# Side-chain replacements in a nanobody designed against ribonuclease VapC

The largely helical site on this archaeal ribonuclease VapC poses a mixed chemical problem. Aliphatic side chains lie among basic, acidic and small polar ones, so a binder must cover nonpolar surface without stranding charged groups away from water or a partner.

Target sequence: MSSSVRFLDSNVLVYAVVKPKKNVDERLAKIKERAREILRRIDRGEERVVTTVVHVSEIANVIESLANLTKAIEVVESVLNSESVTVLDVTKEDYIEATLVARERGVSVNDALAYVVMMRLGIREIYTFDERHFTSLGVKIV

Starting binder, a 113-residue nanobody (VHH): DVQLVESGGGLVQPGGSLRLSCAASESDIFLDNIAWYRQGPGEQRELVAVIFFLGNINYADSVKGRFTISRDNAKNMVYLLMSNLRPEDTAVYYCNRYRSTPWGQGTQVTVSS

Here is the predicted structure of the unmutated complex.
Amino acid sequence: MSSSVRFLDSNVLVYAVVKPKKNVDERLAKIKERAREILRRIDRGEERVVTTVVHVSEIANVIESLANLTKAIEVVESVLNSESVTVLDVTKEDYIEATLVARERGVSVNDALAYVVMMRLGIREIYTFDERHFTSLGVKIV
Amino acid sequence: DVQLVESGGGLVQPGGSLRLSCAASESDIFLDNIAWYRQGPGEQRELVAVIFFLGNINYADSVKGRFTISRDNAKNMVYLLMSNLRPEDTAVYYCNRYRSTPWGQGTQVTVSS
């Protein structure tokens, strides 16, 4: 079993799943295709990834807002049932640590939480399209 | 606005095999939870198999080990490979998004000597 595990940020699923309301420019089209490529590897069991229950909650909220409730439930069910996605619990203590990192580094609390979890588990690579926040955290965006 | 169209039904002898197809017109089908259902004469529609986005698959107990659901993302297709068919598998088969409406016309599978 490969030890090369990556963190999966919420926006990968959001970009892959949410249909644009109007024509997409070339940049957005490339982002969506990259997101789908990542998810195809996970779907086929070719790659295993880690995320947290907080990031799943973010997926649910954002997809419900940008698409609809039914789609949000379907995506969350799929993530929670996938053998290729490990969804970690998050404690209050984890989230407190994340707030400290968020304040220090000027990133969102959930991005800081991803960092906290990554460092704890020795994960150095993340699937995300939030280049600004994760570059400032010093992890490799793949 | 996404249409799912079933095909591949027919007449087959007991013990035979048949592959049903579910074609999506305008979606990336791998992002959807797609299910096959069936309705036999005078019976309620029942779930046969579902393939979830990100790879999880569930089967009804009555078809486990005999039926295989699969997805071809390049062709935007979901398949139901039915093996070791029995007369009780005779039904109209439907594909749809899991727990969704409305239903297509379905494809008839008849297992008979």

All structures and outcomes here come from computer prediction, not from an assay. Numbering is sequential along each chain and follows no antibody scheme. Each mutant is built from and compared with the reference, the best design so far.

In the starting binder, CDR1 residue Asp28 pairs with target Arg36 and Arg40, while Phe30 rests against both arginines and target Leu39 and Asp43. In CDR2, Phe53 meets target Leu13, Val17, Leu39 and Ser78, and Leu54 meets target Ile42 and Val79. Binder framework residue Arg71 forms a salt bridge with target Asp43.

## p.Phe53Tyr and p.Leu54Val

If the binder undergoes p.Phe53Tyr and p.Leu54Val, its complex with the target is predicted to form far less readily. Tyrosine brings a hydroxyl to a mostly nonpolar patch, and valine has less reach toward target Ile42 and Val79. Either could be costly, but no reliable binding geometry emerges to distinguish them. The starting design remains the reference.

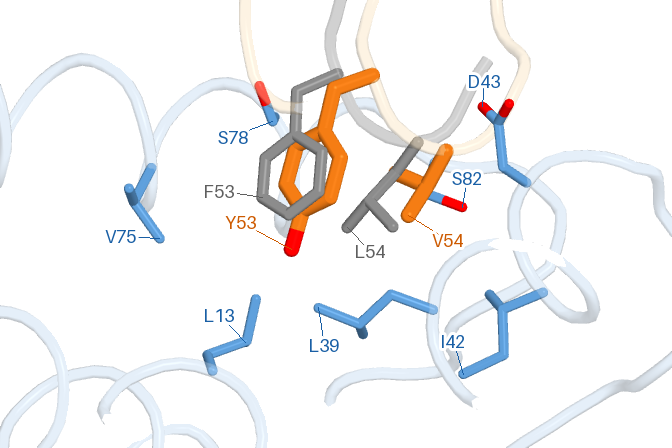
Binder p.Phe53Tyr and p.Leu54Val near target Leu13, Leu39 and Ile42, with old side chains gray, new ones orange and target residues blue. Each close-up shows one of several predicted models, with close polar atoms joined by dashes; some don't hold up in repeat predictions, and the text doesn't count them.

## p.Asp28Glu, p.Phe30Tyr and p.Phe53His

Versus the reference, the mutant with p.Asp28Glu, p.Phe30Tyr and p.Phe53His is predicted to bind far worse. Its placement is uncertain. Glutamate keeps the charge that pairs with target Arg36 and Arg40, but both rings that contact target Leu39 become more polar, which may make them harder to bury. None of the replacements is kept.

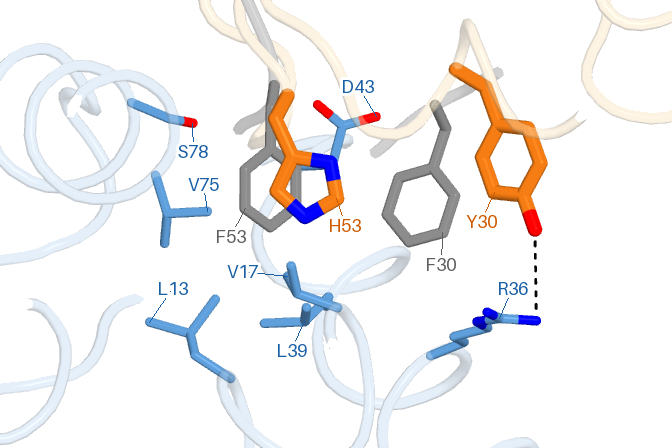
Binder p.Phe30Tyr and p.Phe53His with target Leu13, Val17, Arg36 and Leu39.

## p.Asp32Glu, p.Phe53Tyr and p.Leu54Ile

There is reason to expect that p.Asp32Glu, p.Phe53Tyr and p.Leu54Ile make binding weaker. The acid paired with target Lys71 lengthens, the ring gains a hydroxyl, and the side chain facing target Ile42 branches closer to the backbone. These conservative changes may disturb a close fit, although the new contacts cannot be assigned. The reference stands.

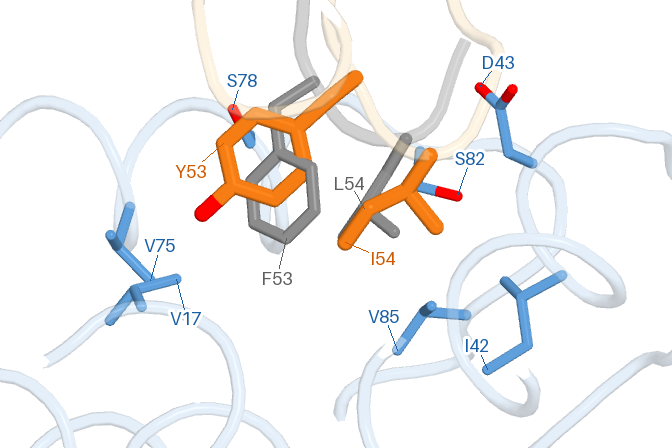
Binder p.Phe53Tyr and p.Leu54Ile with target Val17, Ile42 and Ser78.

## p.Asp32Lys, p.Ile57Ala, p.Asn58Ile and p.Tyr98Leu

Within the binder, p.Asp32Lys, p.Ile57Ala, p.Asn58Ile and p.Tyr98Leu leave predicted affinity about the same. The charge reversal removes the salt bridge to target Lys71, and binder Lys32 only grazes target Glu74. The other replaced positions make little or no contact before or after.

Elsewhere, binder Asp28 loses target Arg40, while binder Asn33 gains hydrogen bonding to target Glu74 and binder Phe52 settles against target Glu77. Losses and gains may cancel, and the mutant is not carried forward.

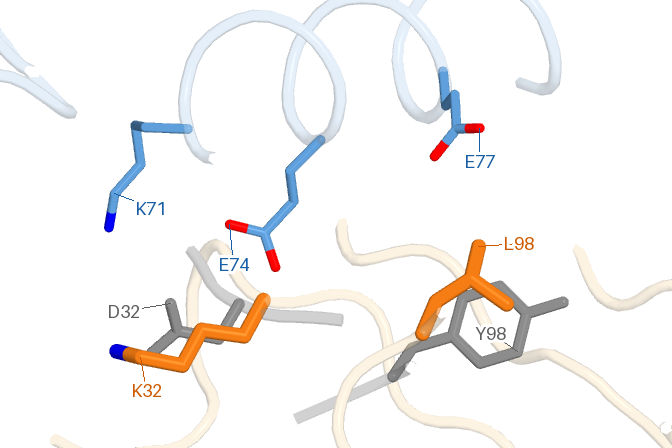
Binder p.Asp32Lys and p.Tyr98Leu with target Lys71, Glu74 and Glu77.

## p.Phe53Tyr and p.Leu54Ser

When p.Phe53Tyr and p.Leu54Ser are tried, modelled binding drops sharply. Both original side chains cover aliphatic target residues, and both replacements carry hydroxyls. Serine also gives up most of the bulk that meets target Ile42 and Val79. Lost nonpolar contact is a plausible cause, though the complex is too uncertain to confirm it. Neither replacement is retained.

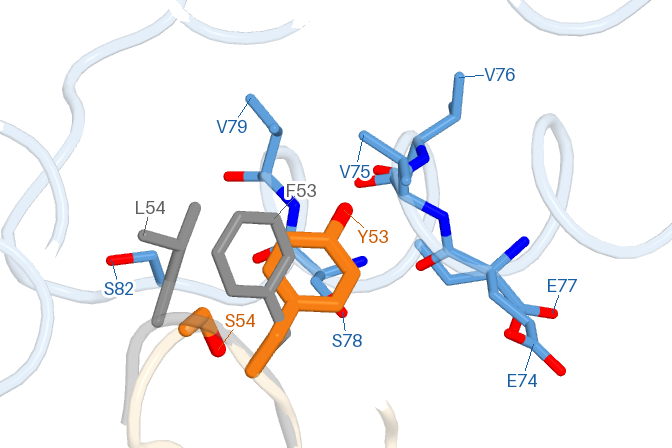
Binder p.Phe53Tyr and p.Leu54Ser, laid onto the reference pose, near target Val75, Ser78 and Val79.

## p.Asp28Arg, p.Phe52Trp, p.Phe53Tyr and p.Leu54Ile

With p.Asp28Arg, p.Phe52Trp, p.Phe53Tyr and p.Leu54Ile, the binder is expected to bind far less avidly. Arginine puts a positive charge where an acid pairs with target Arg36 and Arg40, so repulsion is likely. CDR2 is reshaped at the same time, and no dependable structure separates the effects. The reference is unchanged.

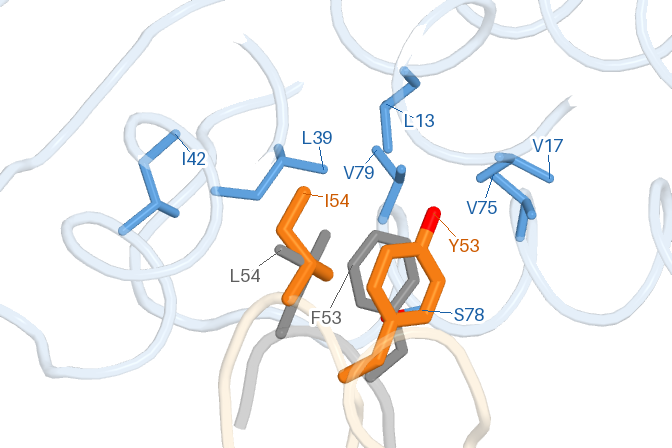
Binder p.Phe53Tyr and p.Leu54Ile with target Leu13, Val17, Ile42 and Val79.

## p.Tyr98Leu and p.Arg99Asn

If the binder undergoes p.Tyr98Leu and p.Arg99Asn, the complex is predicted to form about as readily. Binder position 98 only brushes target Glu74 with either side chain, and position 99 has no consistent partner. These CDR3 residues appear peripheral in this pose, and the replacements are not adopted.

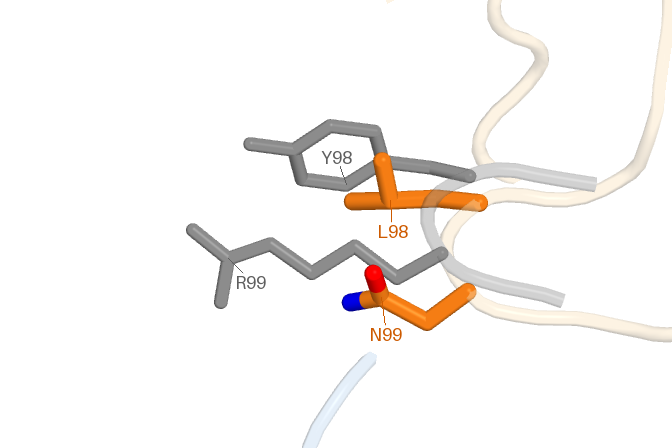
Binder p.Tyr98Leu and p.Arg99Asn, with no target residue close enough to be drawn.

## p.Phe52Arg, p.Phe53Gly and p.Leu54Tyr

Versus the reference, the combination of p.Phe52Arg, p.Phe53Gly and p.Leu54Tyr is computed to bind far worse. Glycine removes the side chain covering target Leu13, Val17 and Leu39, while its neighbours acquire a charge and a bulky polar ring. This probably dismantles the loop's nonpolar face. The mutant cannot be placed with confidence and is set aside.

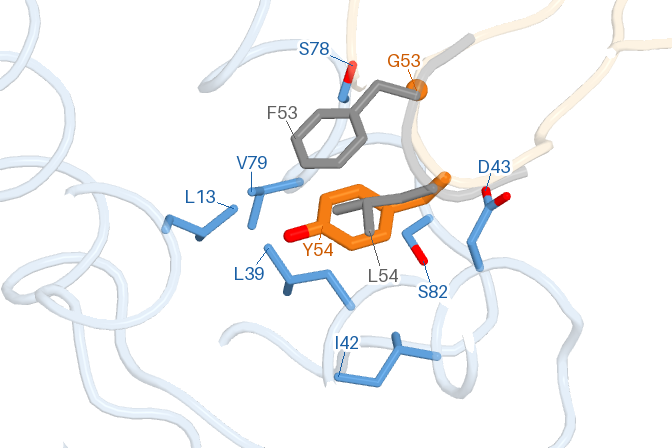
Binder p.Phe53Gly and p.Leu54Tyr with target Leu13, Leu39, Ile42 and Val79.

## p.Phe52Leu and p.Leu54Trp

There is reason to expect that p.Phe52Leu and p.Leu54Trp weaken binding. Binder Phe52 makes only glancing contact with target Asp43 and Ser78, whereas Leu54 sits against target Ile42 and Val79, where tryptophan may be too large. Without a trustworthy pose, that explanation is tentative. The reference stays.

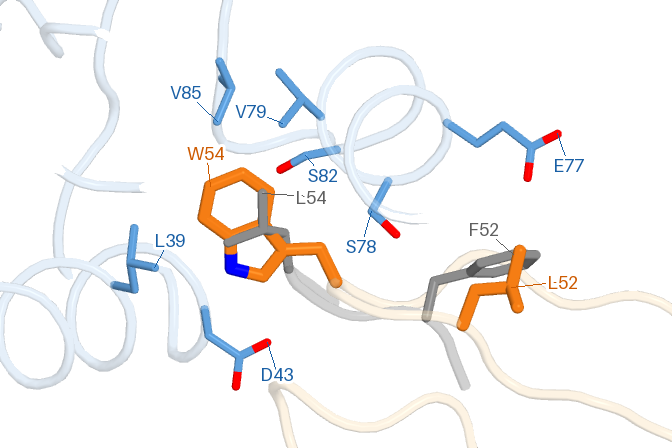
Binder p.Phe52Leu and p.Leu54Trp with target Leu39, Asp43, Ser78 and Val79.

## p.Phe30His, p.Leu31Tyr, p.Phe53Tyr and p.Leu54Pro

Within the binder, p.Phe30His, p.Leu31Tyr, p.Phe53Tyr and p.Leu54Pro greatly decrease predicted affinity. The side chains facing target Arg36 and Leu39 become more polar. Proline also removes the amide hydrogen at a position whose backbone bonds to target Asp43 and Ser82. Both loops may suffer, but the new geometry is unresolved, and nothing is carried forward.

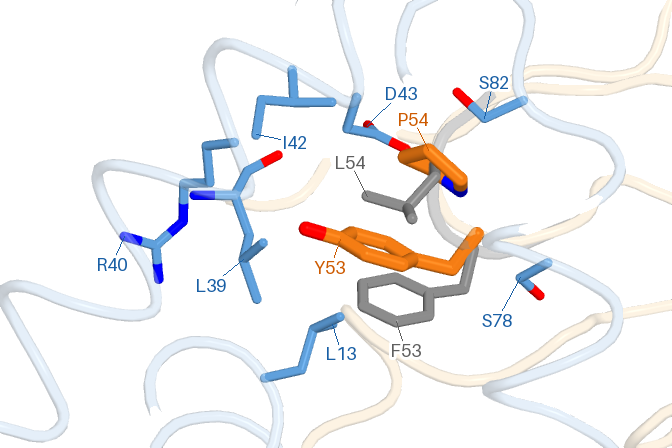
Binder p.Phe53Tyr and p.Leu54Pro, laid onto the reference pose, near target Leu39, Asp43 and Ser82.

## p.Leu54Glu and p.Gly55Thr

When p.Leu54Glu and p.Gly55Thr are tried, modelled binding rises. Binder Glu54 trades contact with target Ile42 and Val79 for a salt bridge to Arg40, although it lies near the like charge of target Asp43. Binder Thr55 keeps glycine's backbone hydrogen bond to Asp43 and adds further hydrogen bonding and packing there, which may offset the repulsion.

The pose shifts: binder Phe30 leaves target Leu39 and Arg40, and binder Leu31 gains target Val75. Neither replacement can be credited alone, and both enter the new reference.

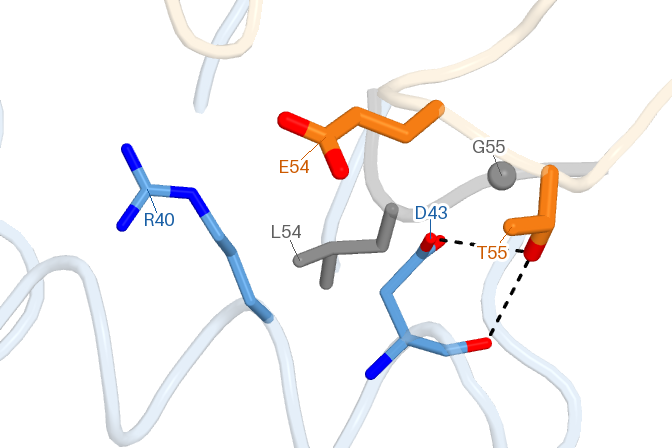
Binder p.Leu54Glu and p.Gly55Thr near target Arg40 and Asp43, with the old binder laid onto the new pose.

## p.Asp32Tyr, p.Glu54Leu and p.Asn56Gly

With p.Asp32Tyr, p.Glu54Leu and p.Asn56Gly, the binder is expected to bind more avidly. Restored Leu54, now beside Thr55, regains target Ile42 and Val79 and its backbone bonds to target Asp43 and Ser82. Binder Tyr32 only skims the surface, giving up the salt bridge to target Lys71 but also removing a like charge near target Glu74. Binder Gly56 loses asparagine's hydrogen bond to the backbone of target Asn81.

The pose shifts again, returning binder Phe30 to target Leu39, Arg40 and Asp43. Recovered packing and reduced repulsion plausibly outweigh the lost bonds. This mutant becomes the reference.

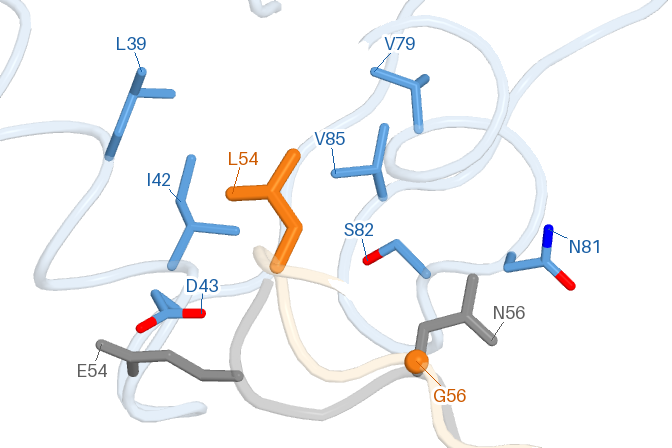
Binder p.Glu54Leu and p.Asn56Gly near target Ile42, Val79 and Asn81, with the old binder laid onto the new pose.

## p.Leu31Asp, p.Phe53Met, p.Thr55Ser and p.Asn58Ala

If the binder undergoes p.Leu31Asp, p.Phe53Met, p.Thr55Ser and p.Asn58Ala, the complex is predicted to form more readily. Binder Asp31 exchanges contact with target Val17 for a salt bridge to Arg36. Binder Met53, flexible and still nonpolar, keeps target Val75 and Ser78 and reaches Val17 in place of Leu13.

Binder Ser55 hydrogen-bonds to the side chain and backbone of target Asp43, whereas threonine in the reference bonds to target Ser82, Glu83 and Ser84. Binder Ala58 loses a hydrogen bond to target Asn81. Better charge pairing with continued nonpolar coverage may explain the gain, and the whole set passes into the new reference.

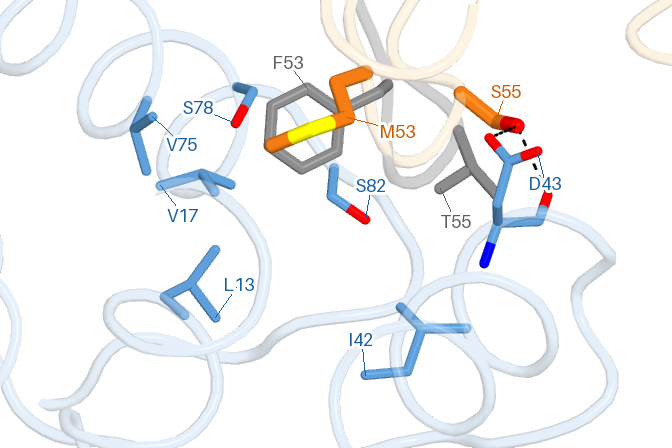
Binder p.Phe53Met and p.Thr55Ser with target Val17, Asp43, Val75 and Ser78.

## p.Phe30Trp and p.Leu54Ala

Versus the reference, the mutant with p.Phe30Trp and p.Leu54Ala is predicted to bind far worse. Alanine loses leucine's contacts with target Leu39, Ile42 and Val79. Tryptophan keeps target Leu39 but leaves Arg40 and Asp43 for Ala16 and Arg36. Binder Asp28 and Asp31 both lose their bridges to Arg36, and a new one from Asp31 to target Lys71 apparently does not compensate. The reference is retained.

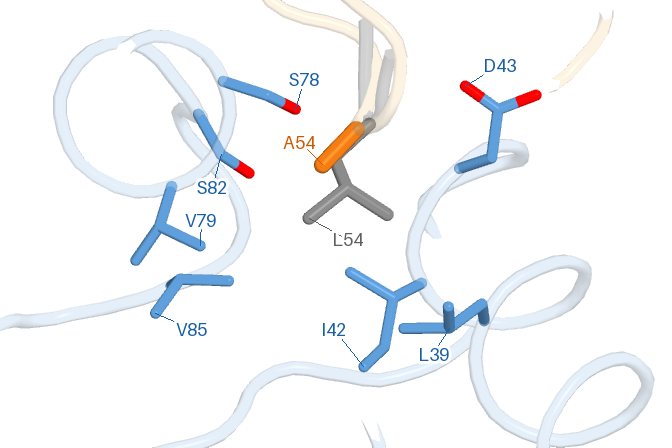
Binder p.Leu54Ala with target Leu39, Ile42 and Val79.

## p.Leu54Phe and p.Ser55Tyr

There is reason to expect that p.Leu54Phe and p.Ser55Tyr make binding much weaker. Binder Phe54 keeps its backbone bonds and reaches target Leu13 and Ser78, but loses Ile42. Binder Tyr55 spreads across target Asp43, Arg44, Gly45 and Glu83, gaining a backbone bond to Glu83 while losing serine's hydrogen bonds to Asp43. Binder Met53 also leaves target Val17. Added bulk seems a poor substitute for the original fit, and neither replacement is kept.

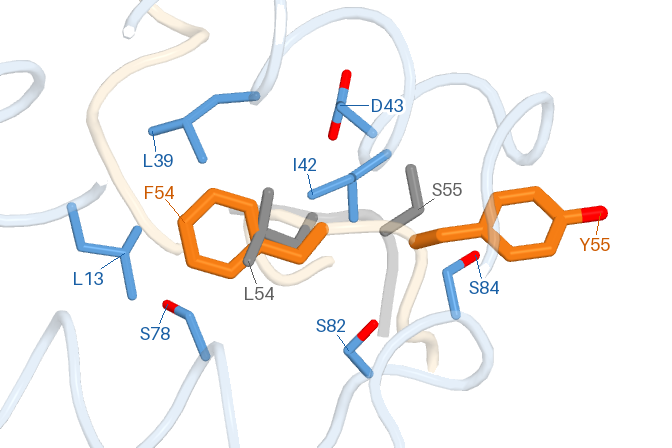
Binder p.Leu54Phe and p.Ser55Tyr with target Leu13, Leu39, Ile42 and Asp43.

## p.Phe30Tyr and p.Phe52Trp

Within the binder, p.Phe30Tyr and p.Phe52Trp sharply decrease computed affinity. Binder Tyr30 leaves target Leu39, Arg40 and Asp43 to lie against Arg36, and binder Asp31 switches its salt bridge from that arginine to target Lys71. Binder Trp52 retains target Glu77, Ser78 and Asn81. The contacts point toward position 30, although the larger ring at 52 may contribute. The reference holds.

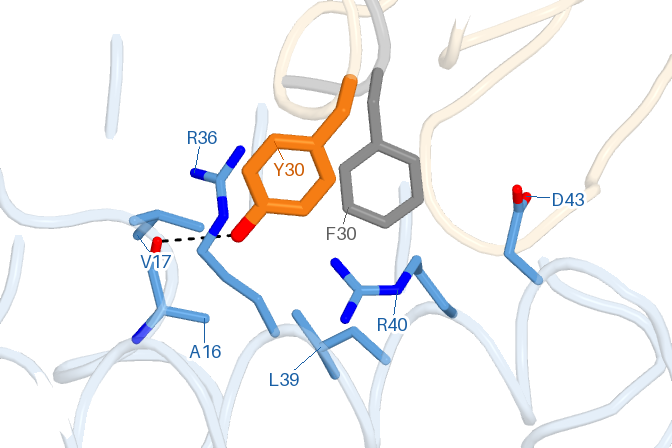
Binder p.Phe30Tyr with target Arg36, Leu39, Arg40 and Asp43.

## p.Tyr32Lys, p.Met53Thr and p.Gly56Leu

When p.Tyr32Lys, p.Met53Thr and p.Gly56Leu are tried, modelled binding drops steeply. Threonine is shorter and more polar than the methionine spanning target Val17 and Val75. Leucine may crowd the loop near target Asn81 and Ser82, and lysine adds charge near target Lys71 and Glu74. No credible pose is available to test these explanations, and the mutant is dropped.

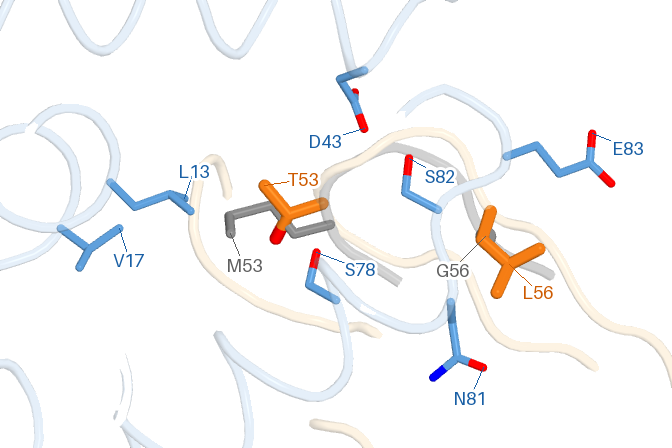
Binder p.Met53Thr and p.Gly56Leu with target Val17, Ser78, Asn81 and Ser82.

## The final design

The best design overall carries p.Leu31Asp, p.Asp32Tyr, p.Phe53Met, p.Gly55Ser, p.Asn56Gly and p.Asn58Ala relative to the start. It is predicted to bind far better than the starting binder, and its interface is modelled with confidence.

Final sequence: DVQLVESGGGLVQPGGSLRLSCAASESDIFDYNIAWYRQGPGEQRELVAVIFMLSGIAYADSVKGRFTISRDNAKNMVYLLMSNLRPEDTAVYYCNRYRSTPWGQGTQVTVSS

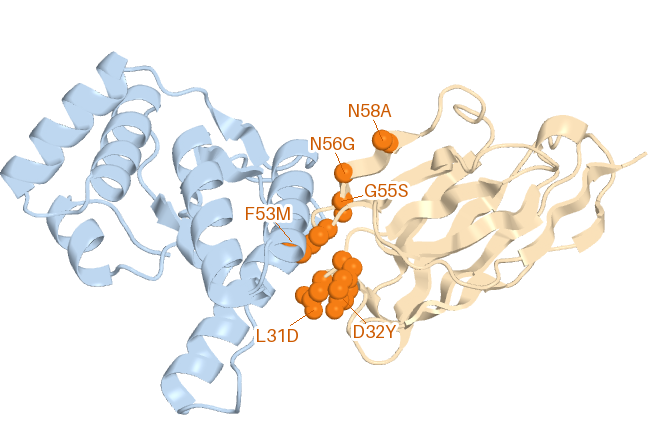
The whole final complex, with the target pale blue, the binder pale orange and side chains that differ from the start as orange spheres.

## What the predictions favor

Every mutant combines replacements, so preferences at single positions are inferences. The predictions favor a nonpolar centre in CDR2, with methionine or phenylalanine at binder position 53 and leucine at 54 against target Leu39, Ile42 and Val79. Glutamate at 54 is accommodated alongside Thr55 in a shifted pose. Position 55 suits a small hydroxyl side chain that can bond to target Asp43, which binder framework residues Arg71 and Asn73 also engage.

Around this centre, the favored binder keeps Phe30 against target Leu39, Arg40 and Asp43, keeps Phe52 against target Glu77, Ser78 and Asn81, and offers acids at 28 and 31 to target Arg36. Binder Asn33 and Arg97 meet target Glu74, while binder Tyr98 and Arg99 meet target Glu77, although replacing that pair in the starting design changes little. Binder positions 32, 57 and 58 appear permissive.

The changes to avoid are those that accompany predicted losses: tyrosine, histidine, threonine or glycine at binder position 53, large rings at 54 or 55, small or beta-branched residues or proline at 54, a positive charge at 28, and replacement of the phenylalanines at 30 and 52.